Client: The site I'm interested in has a tyrosine on an exposed strand, with helices alongside. The target is SirA, the sporulation inhibitor of replication from Paraliobacillus: MQRYYMFFLEQDVQMSYFYKSDILCRFFRSFLTQPNREDLQEQFRYITRLIKFDDLFHFIENEIPIQSSTLFNHFHRSEIDSISSPNIEHRWVEVEFDSLQRAYTLFFQWLEQFDSCCFVVEKNGNNYGWLSPMKKQALLS

My starting minibinder has 72 residues: DEIEVLEIFRKNVGNKEIIIQIFKETYDGDEQPTAFFFIKDDDGSQQFLGPRIPDVTDEIIEEAKQILEFFN

Computed backbone of the complex, before any changes:
């Protein structure tokens, strides 16, 4: 099993860092491993957006062809507990899949329809990147 | 509902490696080849650039080459 962190960035941050994703990956890994660094916490809040989990779960139930109960088994327990807490808005989502290919086939391929600025980091592996296709932004430059 | 890796293409460009992984997704009885694009850095990190749902075409391979030009 591999764990994936899904970060939702401000659109101007995505535009500025689309071709500098290695810098973003290093930042997010530093943020996750150094929770006592207030400068990293402030930078993280500045570049990311809050996610309403109600909106995400509604998208999963209505727009993803995989049965939602099956897909929710891939979510980290802390997100499930957060669904029952009305005062928590999250800035990232954690999911578990056997591989990046499995994660893409079962979930990530539809997530662009929910939000175009999602950046993914593999916790226990080396994969990272934007869910938005690179070719669209390369052509616009 | 299985994923089968059909082919893996690799090419070194400078200090980076382009990896194009072609896999077959079986979903609800349908099969459609899909391509994942990766750029592997010298520290082992892999940036994925793959399209979501296309057939493998020369266009996808050419897109990977164009993306690498942006990183060089």
């Amino acid at each position: 099993m591999q764990r994936y962190y899904m970060f939702f960035l401000e659109q101007d941050v995505q535009m500025s860092y689309f071709y500098k994703s290695d810098i973003l990956c290093r930042f997010f890994r530093s943020f996750l491993t150094q929770p006592n660094r207030e400068d990293l916490q402030e930078q993280f809040r500045y570049i990311t957006r809050l996610i309403k989990f109600d909106d995400l779960f509604h998208f999963i139930e209505n727009e993803i062809p995989i049965q939602s109960s099956t897909l929710f088994n891939h979510f980290h327990r802390s997100e499930i507990d957060s669904i029952s807490s009305p005062n928590i808005e999250h800035r990232w989502v954690e999911v578990e899949f056997d591989s990046l290919q499995r994660a893409y086939t079962l979930f990530f391929q539809w997530l662009e329809q929910f939000d175009s600025c999602c950046f993914v980091v593999e916790k226990n592996g080396n994969n990272y990147g934007w869910l938005s296709p690179m070719k669209k932004q390369a052509l616009l430059s | 509902d299985e994923i089968e890796v059909l082919e893996i293409f690799r090419k070194n460009v400078g200090n980076k490696e382009i990896i194009i992984q072609i896999f077959k997704e079986t979903y609800d009885g349908d099969e459609q080849p899909t391509a994942f694009f990766f750029i592997k850095d010298d520290d082992g990190s892999q940036q994925f650039l793959g399209p979501r749902i296309p057939d493998v075409t020369d266009e996808i391979i050419e897109e990977a080459k164009q993306i690498l030009e942006f990183f060089n």

Consultant: That tyrosine is Tyr128, and the binder's fourth strand pairs with its backbone. The binder's sheet also covers the target helix bearing Leu100, Gln101, Tyr104 and Thr105. All structures and outcomes here are computed, and none has experimental confirmation.

Client: Each variant mutates the incumbent, the best binder so far. Does Phe23Ser with Phe38Val raise binding?

Consultant: No, it lowers predicted binding. Phe23 on the second strand rests against the target's Gln101, and Phe38 on the third against its Leu100. Smaller side chains probably leave that helix poorly covered, though the variant has no reliable pose.

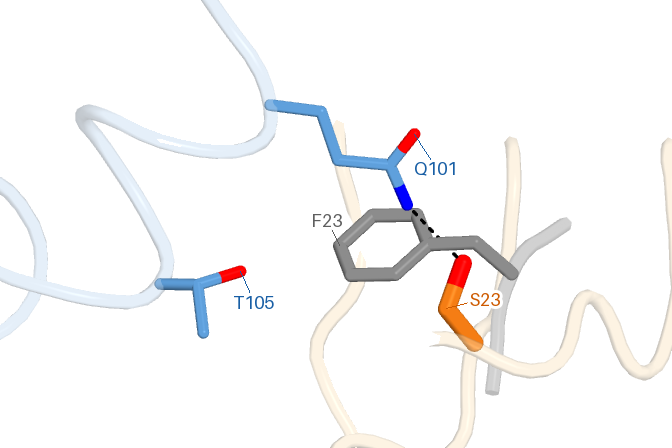
Phe23Ser near Gln101 and Thr105, with the old side chain gray, the new one orange and target residues blue. In every panel, a dashed line is a polar contact in that particular model; the discussion ignores those that don't recur across predictions.

Client: True or false: Asp1Trp with Phe36Lys changes binding very little.

Consultant: False; predicted binding deteriorates. Asp1 only grazes the target's Arg102, while Phe36, on the third strand, covers its Leu100, Gln101 and Tyr104. A charge may suit that largely nonpolar patch badly, but the pose is uncertain and either mutation could be responsible.

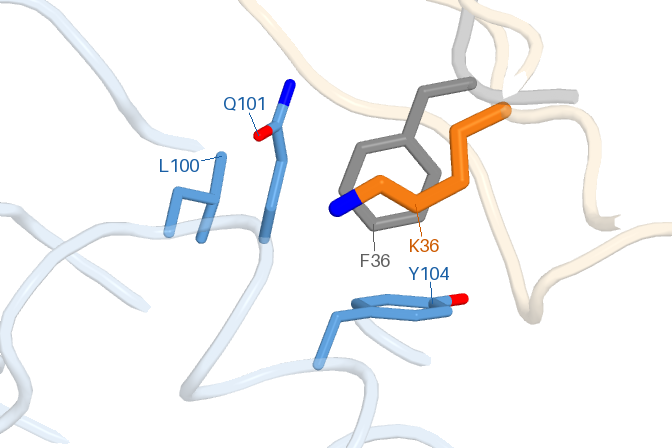
Phe36Lys beside the target's Leu100, Gln101 and Tyr104.

Client: What do Ile67Tyr and Phe70Val do to affinity?

Consultant: Nothing meaningful; predicted affinity holds steady. Neither original residue, in the binder's helix, keeps a lasting contact with the target, which may explain it. The variant's placement is uncertain, and the incumbent stays.

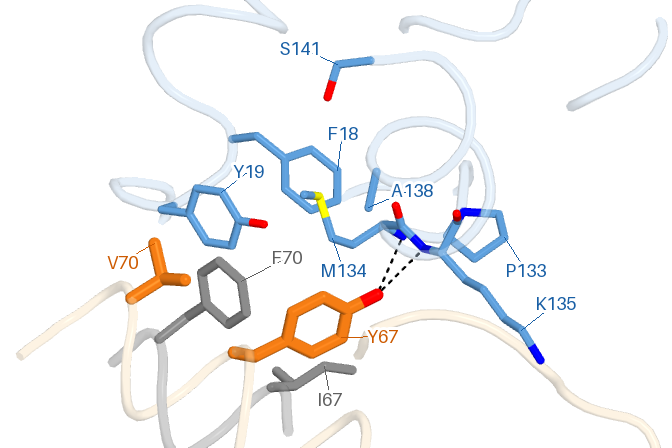
Ile67Tyr and Phe70Val with the target's Phe18, Tyr19, Met134 and Lys135.

Client: I'm considering ordering Phe36Asp with Gln47His. Better or worse?

Consultant: Worse; predicted binding drops. Gln47, on the fourth strand, hydrogen-bonds to the target's Ser21 and lies against its Tyr128. Histidine might disturb that, and aspartate would be costly to bury by the target's Leu100. With no dependable pose, both are conjecture.

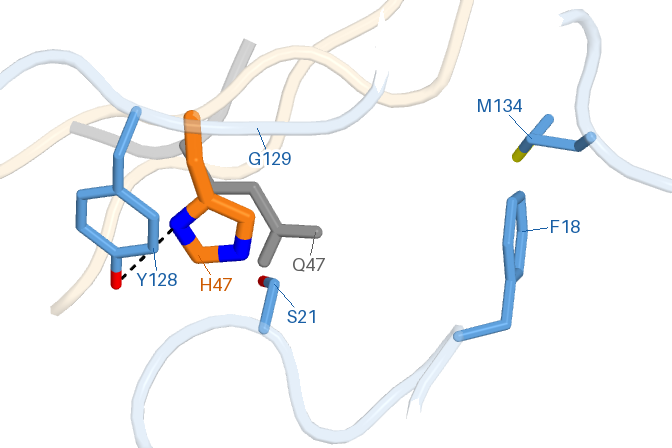
Gln47His near the target's Ser21, Tyr128 and Met134.

Client: Does Phe38Tyr with Arg52Phe raise binding?

Consultant: No, it is predicted to lower it. Tyrosine adds a hydroxyl to the ring touching the target's Leu100, while Arg52, on the fourth strand, has no steady partner to lose. The variant's position is unresolved, so the cause is unclear.

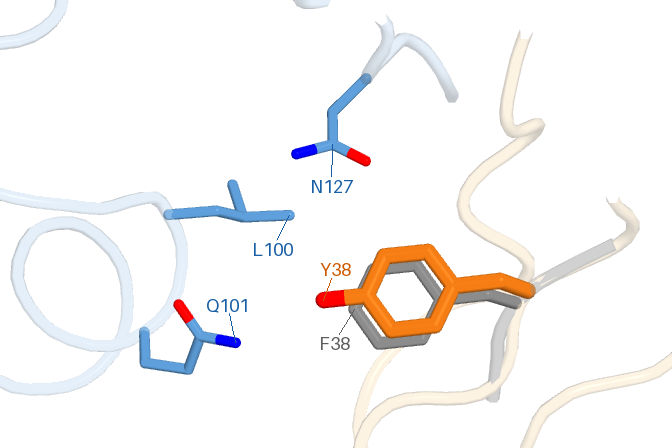
Phe38Tyr beside the target's Leu100, Gln101 and Asn127.

Client: True or false: Asp1Gly with Phe71Val changes little.

Consultant: True, as predicted. Gly1 swaps a glancing contact with the target's Arg102 for a backbone hydrogen bond, and Val71 brushes its Tyr19, where Phe71 had no steady contact. The binder's Ser45 leaves the target's Tyr128. These look like minor trades, and the incumbent stands.

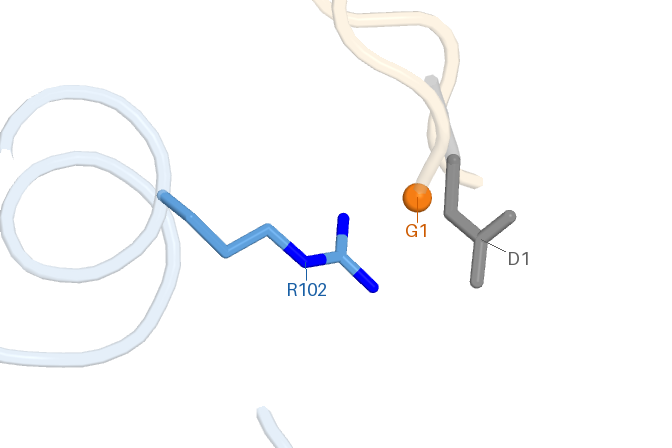
Asp1Gly next to the target's Arg102.

Client: What do Tyr27Val and Phe48Ile do to affinity?

Consultant: They lower it in the prediction. Tyr27, on the second strand, touches the target's Ile66. Phe48, on the fourth, nestles among its Leu100, Val120, Tyr128, Gly129 and Leu131, and pairs backbones with Tyr128. Short branched side chains may fill these spaces poorly, though no trustworthy pose emerges.

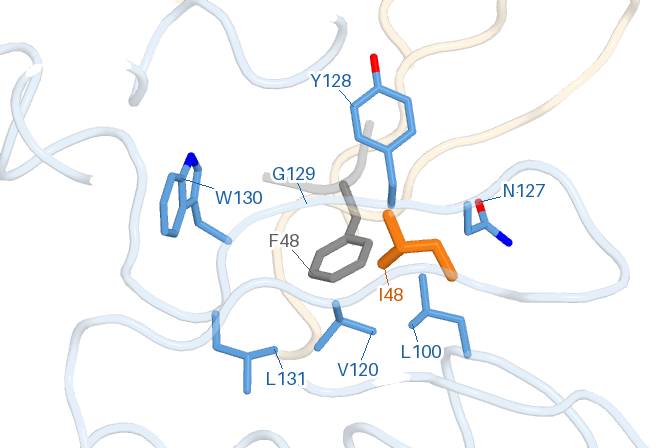
Phe48Ile, laid onto the earlier design's pose, among the target's Leu100, Val120, Tyr128 and Leu131.

Client: Would Glu25His with Phe36His be a better or worse order?

Consultant: Worse; modelled binding drops. Glu25, on the second strand, lies against the target's Thr105. Histidine keeps a ring at 36 but is more polar, perhaps too polar for the target's Leu100 and Tyr104. The pose is unsettled, and the two effects can't be separated.

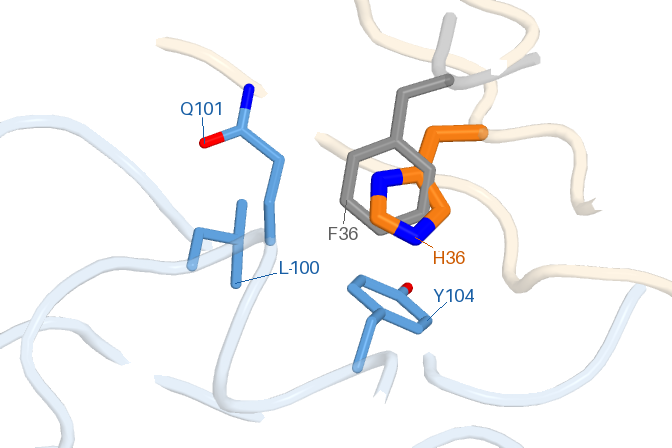
Phe36His facing the target's Leu100, Gln101 and Tyr104.

Client: Does Phe36Leu with Pro51Met raise binding?

Consultant: It is predicted to, and this becomes the incumbent. Leu36 keeps phenylalanine's contacts with the target's Leu100, Gln101 and Tyr104, so a ring seems unnecessary. On the fourth strand, Pro51 only skimmed that tyrosine, whereas Met51 hydrogen-bonds to it through the backbone, perhaps freed by losing proline's ring. The binder's Thr34 also reaches the tyrosine, while its Ser45 and Gln46 lose some packing. Neither mutation earns the credit alone.

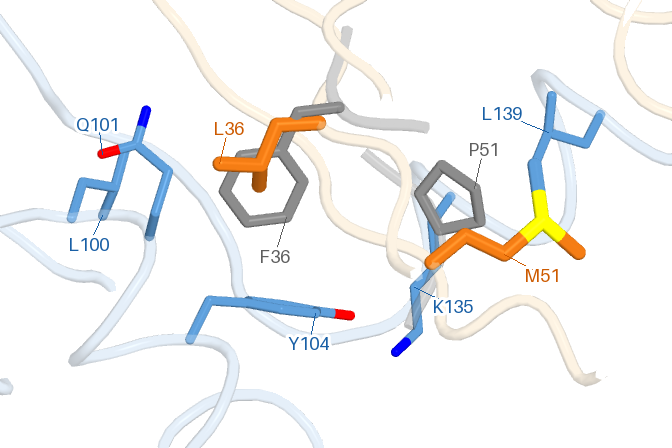
Phe36Leu and Pro51Met with the target's Leu100, Gln101, Tyr104 and Leu139.

Client: True or false: Phe38Ile changes binding very little.

Consultant: False; predicted binding weakens, and the pose becomes doubtful. Isoleucine is still hydrophobic, so I infer that the contact with the target's Leu100 depends on phenylalanine's reach or flat shape.

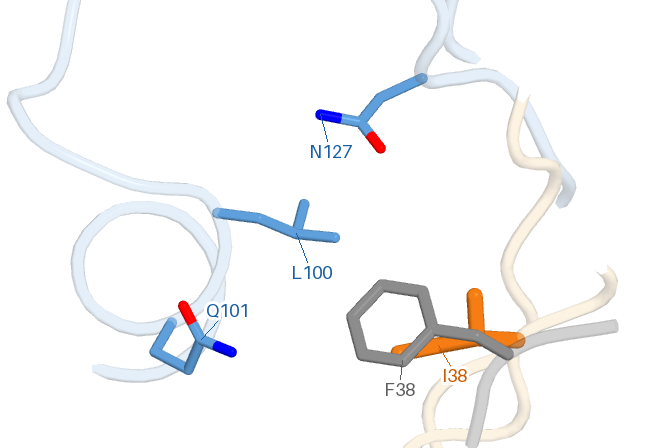
Phe38Ile near the target's Leu100, Gln101 and Asn127.

Client: What do Gln47Glu and Arg52Thr do to affinity?

Consultant: They raise predicted affinity, and both carry forward. Glu47 keeps the contacts with the target's Ser21 and Tyr128 and adds a salt bridge to its Lys135. Thr52 touches the target's Gln109, as Arg52 does in the incumbent. The binder's Gln46 and Leu49 also gain packing against the target's Asn127 and Leu139, respectively.

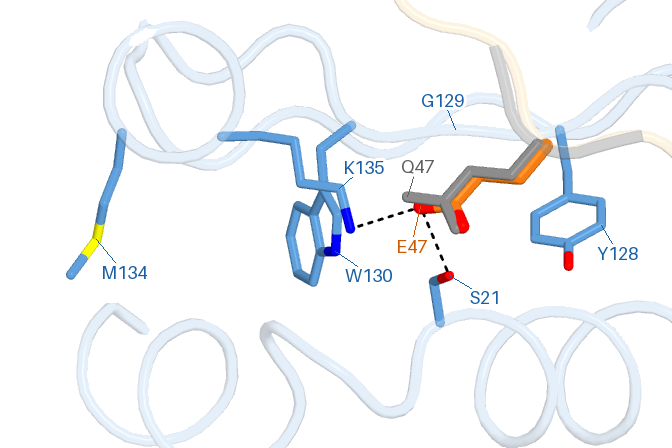
Gln47Glu with the target's Ser21, Tyr128 and Lys135.

Client: Should I order the reversal, Glu47Gln, keeping Thr52? Better or worse?

Consultant: Worse; expected binding drops. Glutamine has nearly the same shape and still meets the target's Ser21 and Tyr128, but the salt bridge to its Lys135 disappears. That points to the charge as the useful feature.

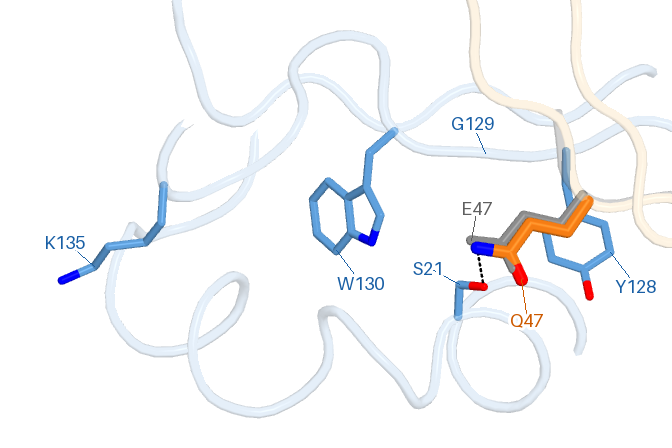
Glu47Gln amid the target's Ser21, Tyr128 and Lys135.

Client: Does Glu47Met raise binding?

Consultant: No, predicted binding falls. Methionine still lies against the target's Tyr128 but gives up the bonds to its Ser21 and Lys135. The binder's Gln46 and Leu49 lose packing too, and a new hydrogen bond from its Thr52 to the target's Gln109 apparently can't compensate.

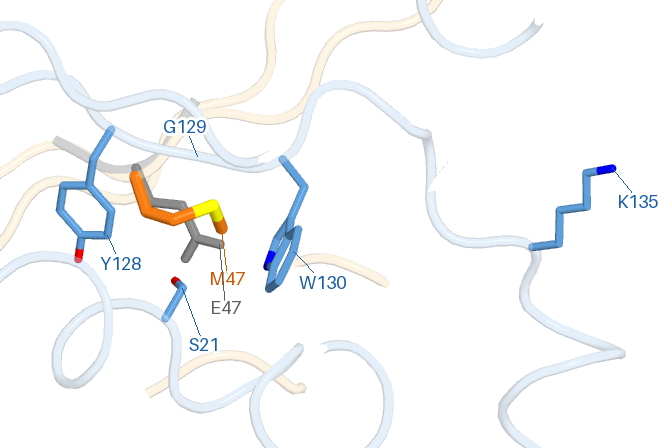
Glu47Met beside the target's Ser21, Tyr128 and Lys135.

Client: True or false: Leu36Ala with Met51Lys changes little.

Consultant: False; predicted binding deteriorates sharply, with no credible pose. Alanine probably leaves a gap over the target's Leu100 and Tyr104. Met51 touches the target's Leu140 in the incumbent, and lysine would bring a charge there. Either could contribute.

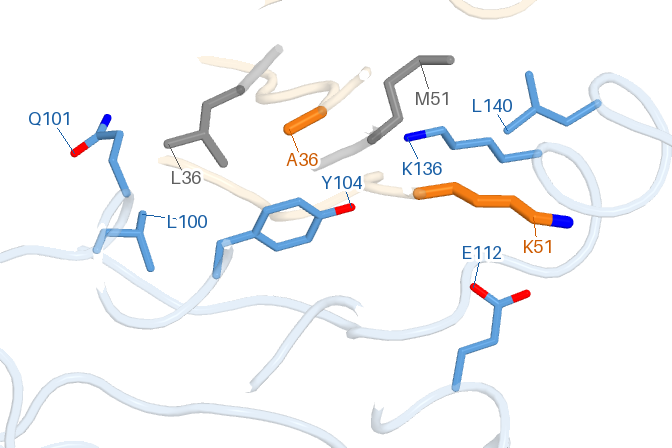
Leu36Ala and Met51Lys with the target's Leu100, Tyr104, Lys136 and Leu140.

Client: What do Phe23Tyr and Phe38Leu do to affinity?

Consultant: They lower computed affinity. Tyr23 adds a hydrogen bond to the backbone of the target's Gln101 but loses the incumbent's contact with its Thr105. Leu38 only skims the target's Leu100 and Asn127, and the binder's Thr52 leaves the target's Gln109. Looser packing at 38 would fit the isoleucine result, though it isn't isolated here.

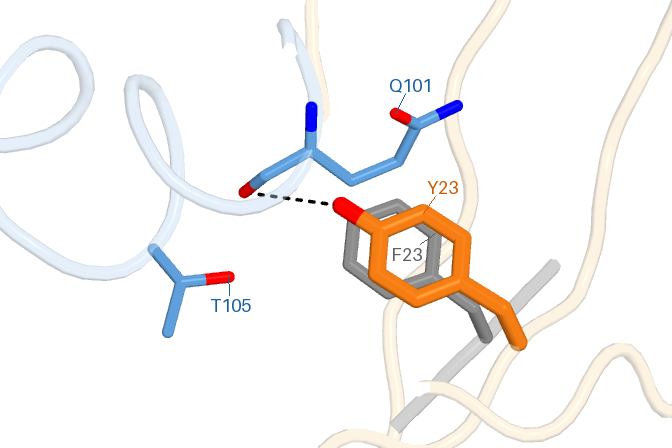
Phe23Tyr near the target's Gln101 and Thr105.

Client: Is Glu25Val a better or worse one to order?

Consultant: Far better in predicted binding, making it the incumbent. Glu25 had a salt bridge to the target's Arg102 and a hydrogen bond to its Thr105; valine simply rests against that threonine. But the binder's Gln32 now touches the threonine, its Thr34 hydrogen-bonds to it, and its Tyr27 reaches the target's Thr70. I infer that a compact, strand-favoring residue lets the sheet settle closer, outweighing the lost polar bonds.

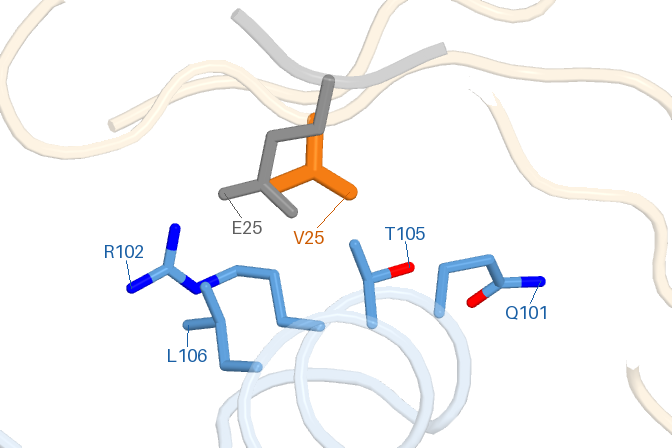
Glu25Val with the target's Gln101, Arg102, Thr105 and Leu106.

Client: Does Tyr27Asp with Phe48Leu raise binding?

Consultant: No, predicted binding falls steeply, and the variant can't be placed reliably. Aspartate puts a charge where Tyr27 covers the target's Ile66, Thr70 and Leu106. Leucine may underfill Phe48's pocket by the target's Val120 and Leu131. Their separate shares are unknown.

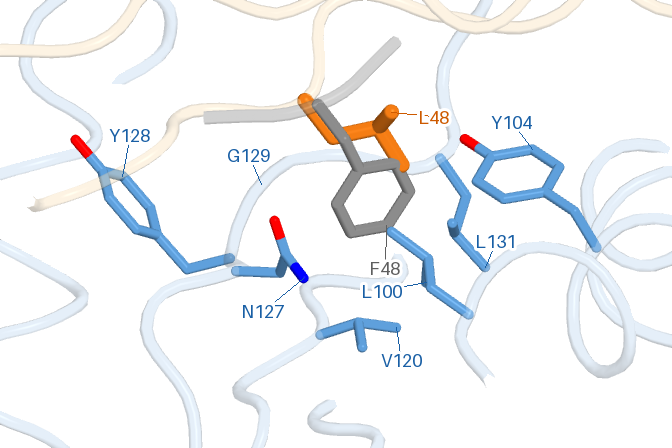
Phe48Leu among the target's Leu100, Val120, Tyr128 and Leu131.

Client: True or false: Tyr27Thr alone changes little.

Consultant: False; predicted binding declines. Threonine loses the target's Ile66 and Thr70 and hardly reaches its Leu106. This patch seems to need a large side chain, consistent with the variants carrying valine or aspartate.

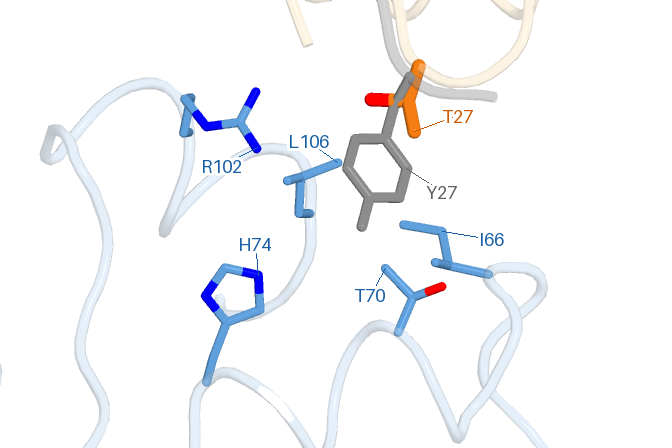
Tyr27Thr near the target's Ile66, Thr70 and Leu106.

Client: Which design is best overall?

Consultant: The one carrying Glu25Val, Phe36Leu, Gln47Glu, Pro51Met and Arg52Thr. It has a confidently modelled interface and far better predicted binding than the start: DEIEVLEIFRKNVGNKEIIIQIFKVTYDGDEQPTALFFIKDDDGSQEFLGMTIPDVTDEIIEEAKQILEFFN

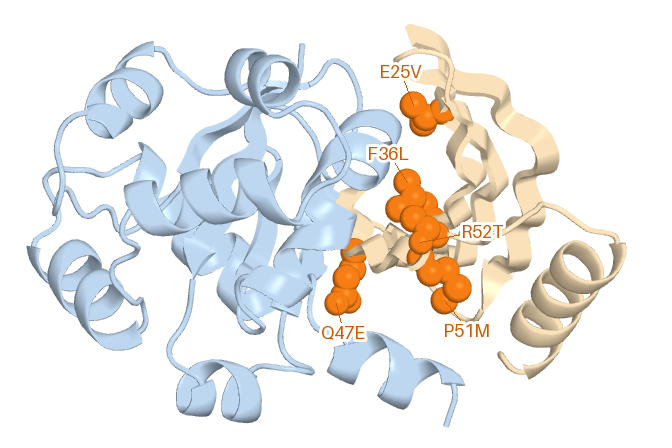
The final complex, target pale blue and binder pale orange, with side chains that differ from the start as orange spheres.

Client: So what does this target want from a binder?

Consultant: The predictions favor a strand, through binder positions 46 and 48, paired with the target's backbone at Asn126 and Tyr128. They favor glutamate at 47, between the target's Ser21 and Lys135. Phe48 fills the neighboring hydrophobic pocket, although it only ever changes together with position 27.

Across the target's helix, they favor phenylalanine at 38 against Leu100, a sizeable nonpolar residue such as leucine at 36, and compact valine at 25 against Thr105. Position 27 does best with tyrosine, spanning the target's Ile66, Thr70 and Leu106. Phe23, Met51 and Thr52 belong to the favored design, but none is tested alone.

The predictions argue against shrinking 27 or 38 and against removing the charge at 47. On evidence from paired mutations, they also discourage shrinking 48 or making 36 tiny, polar or charged. And a salt bridge needn't always be preserved: the one from 47 appears to help, while the design without the one from 25 is predicted to bind far better.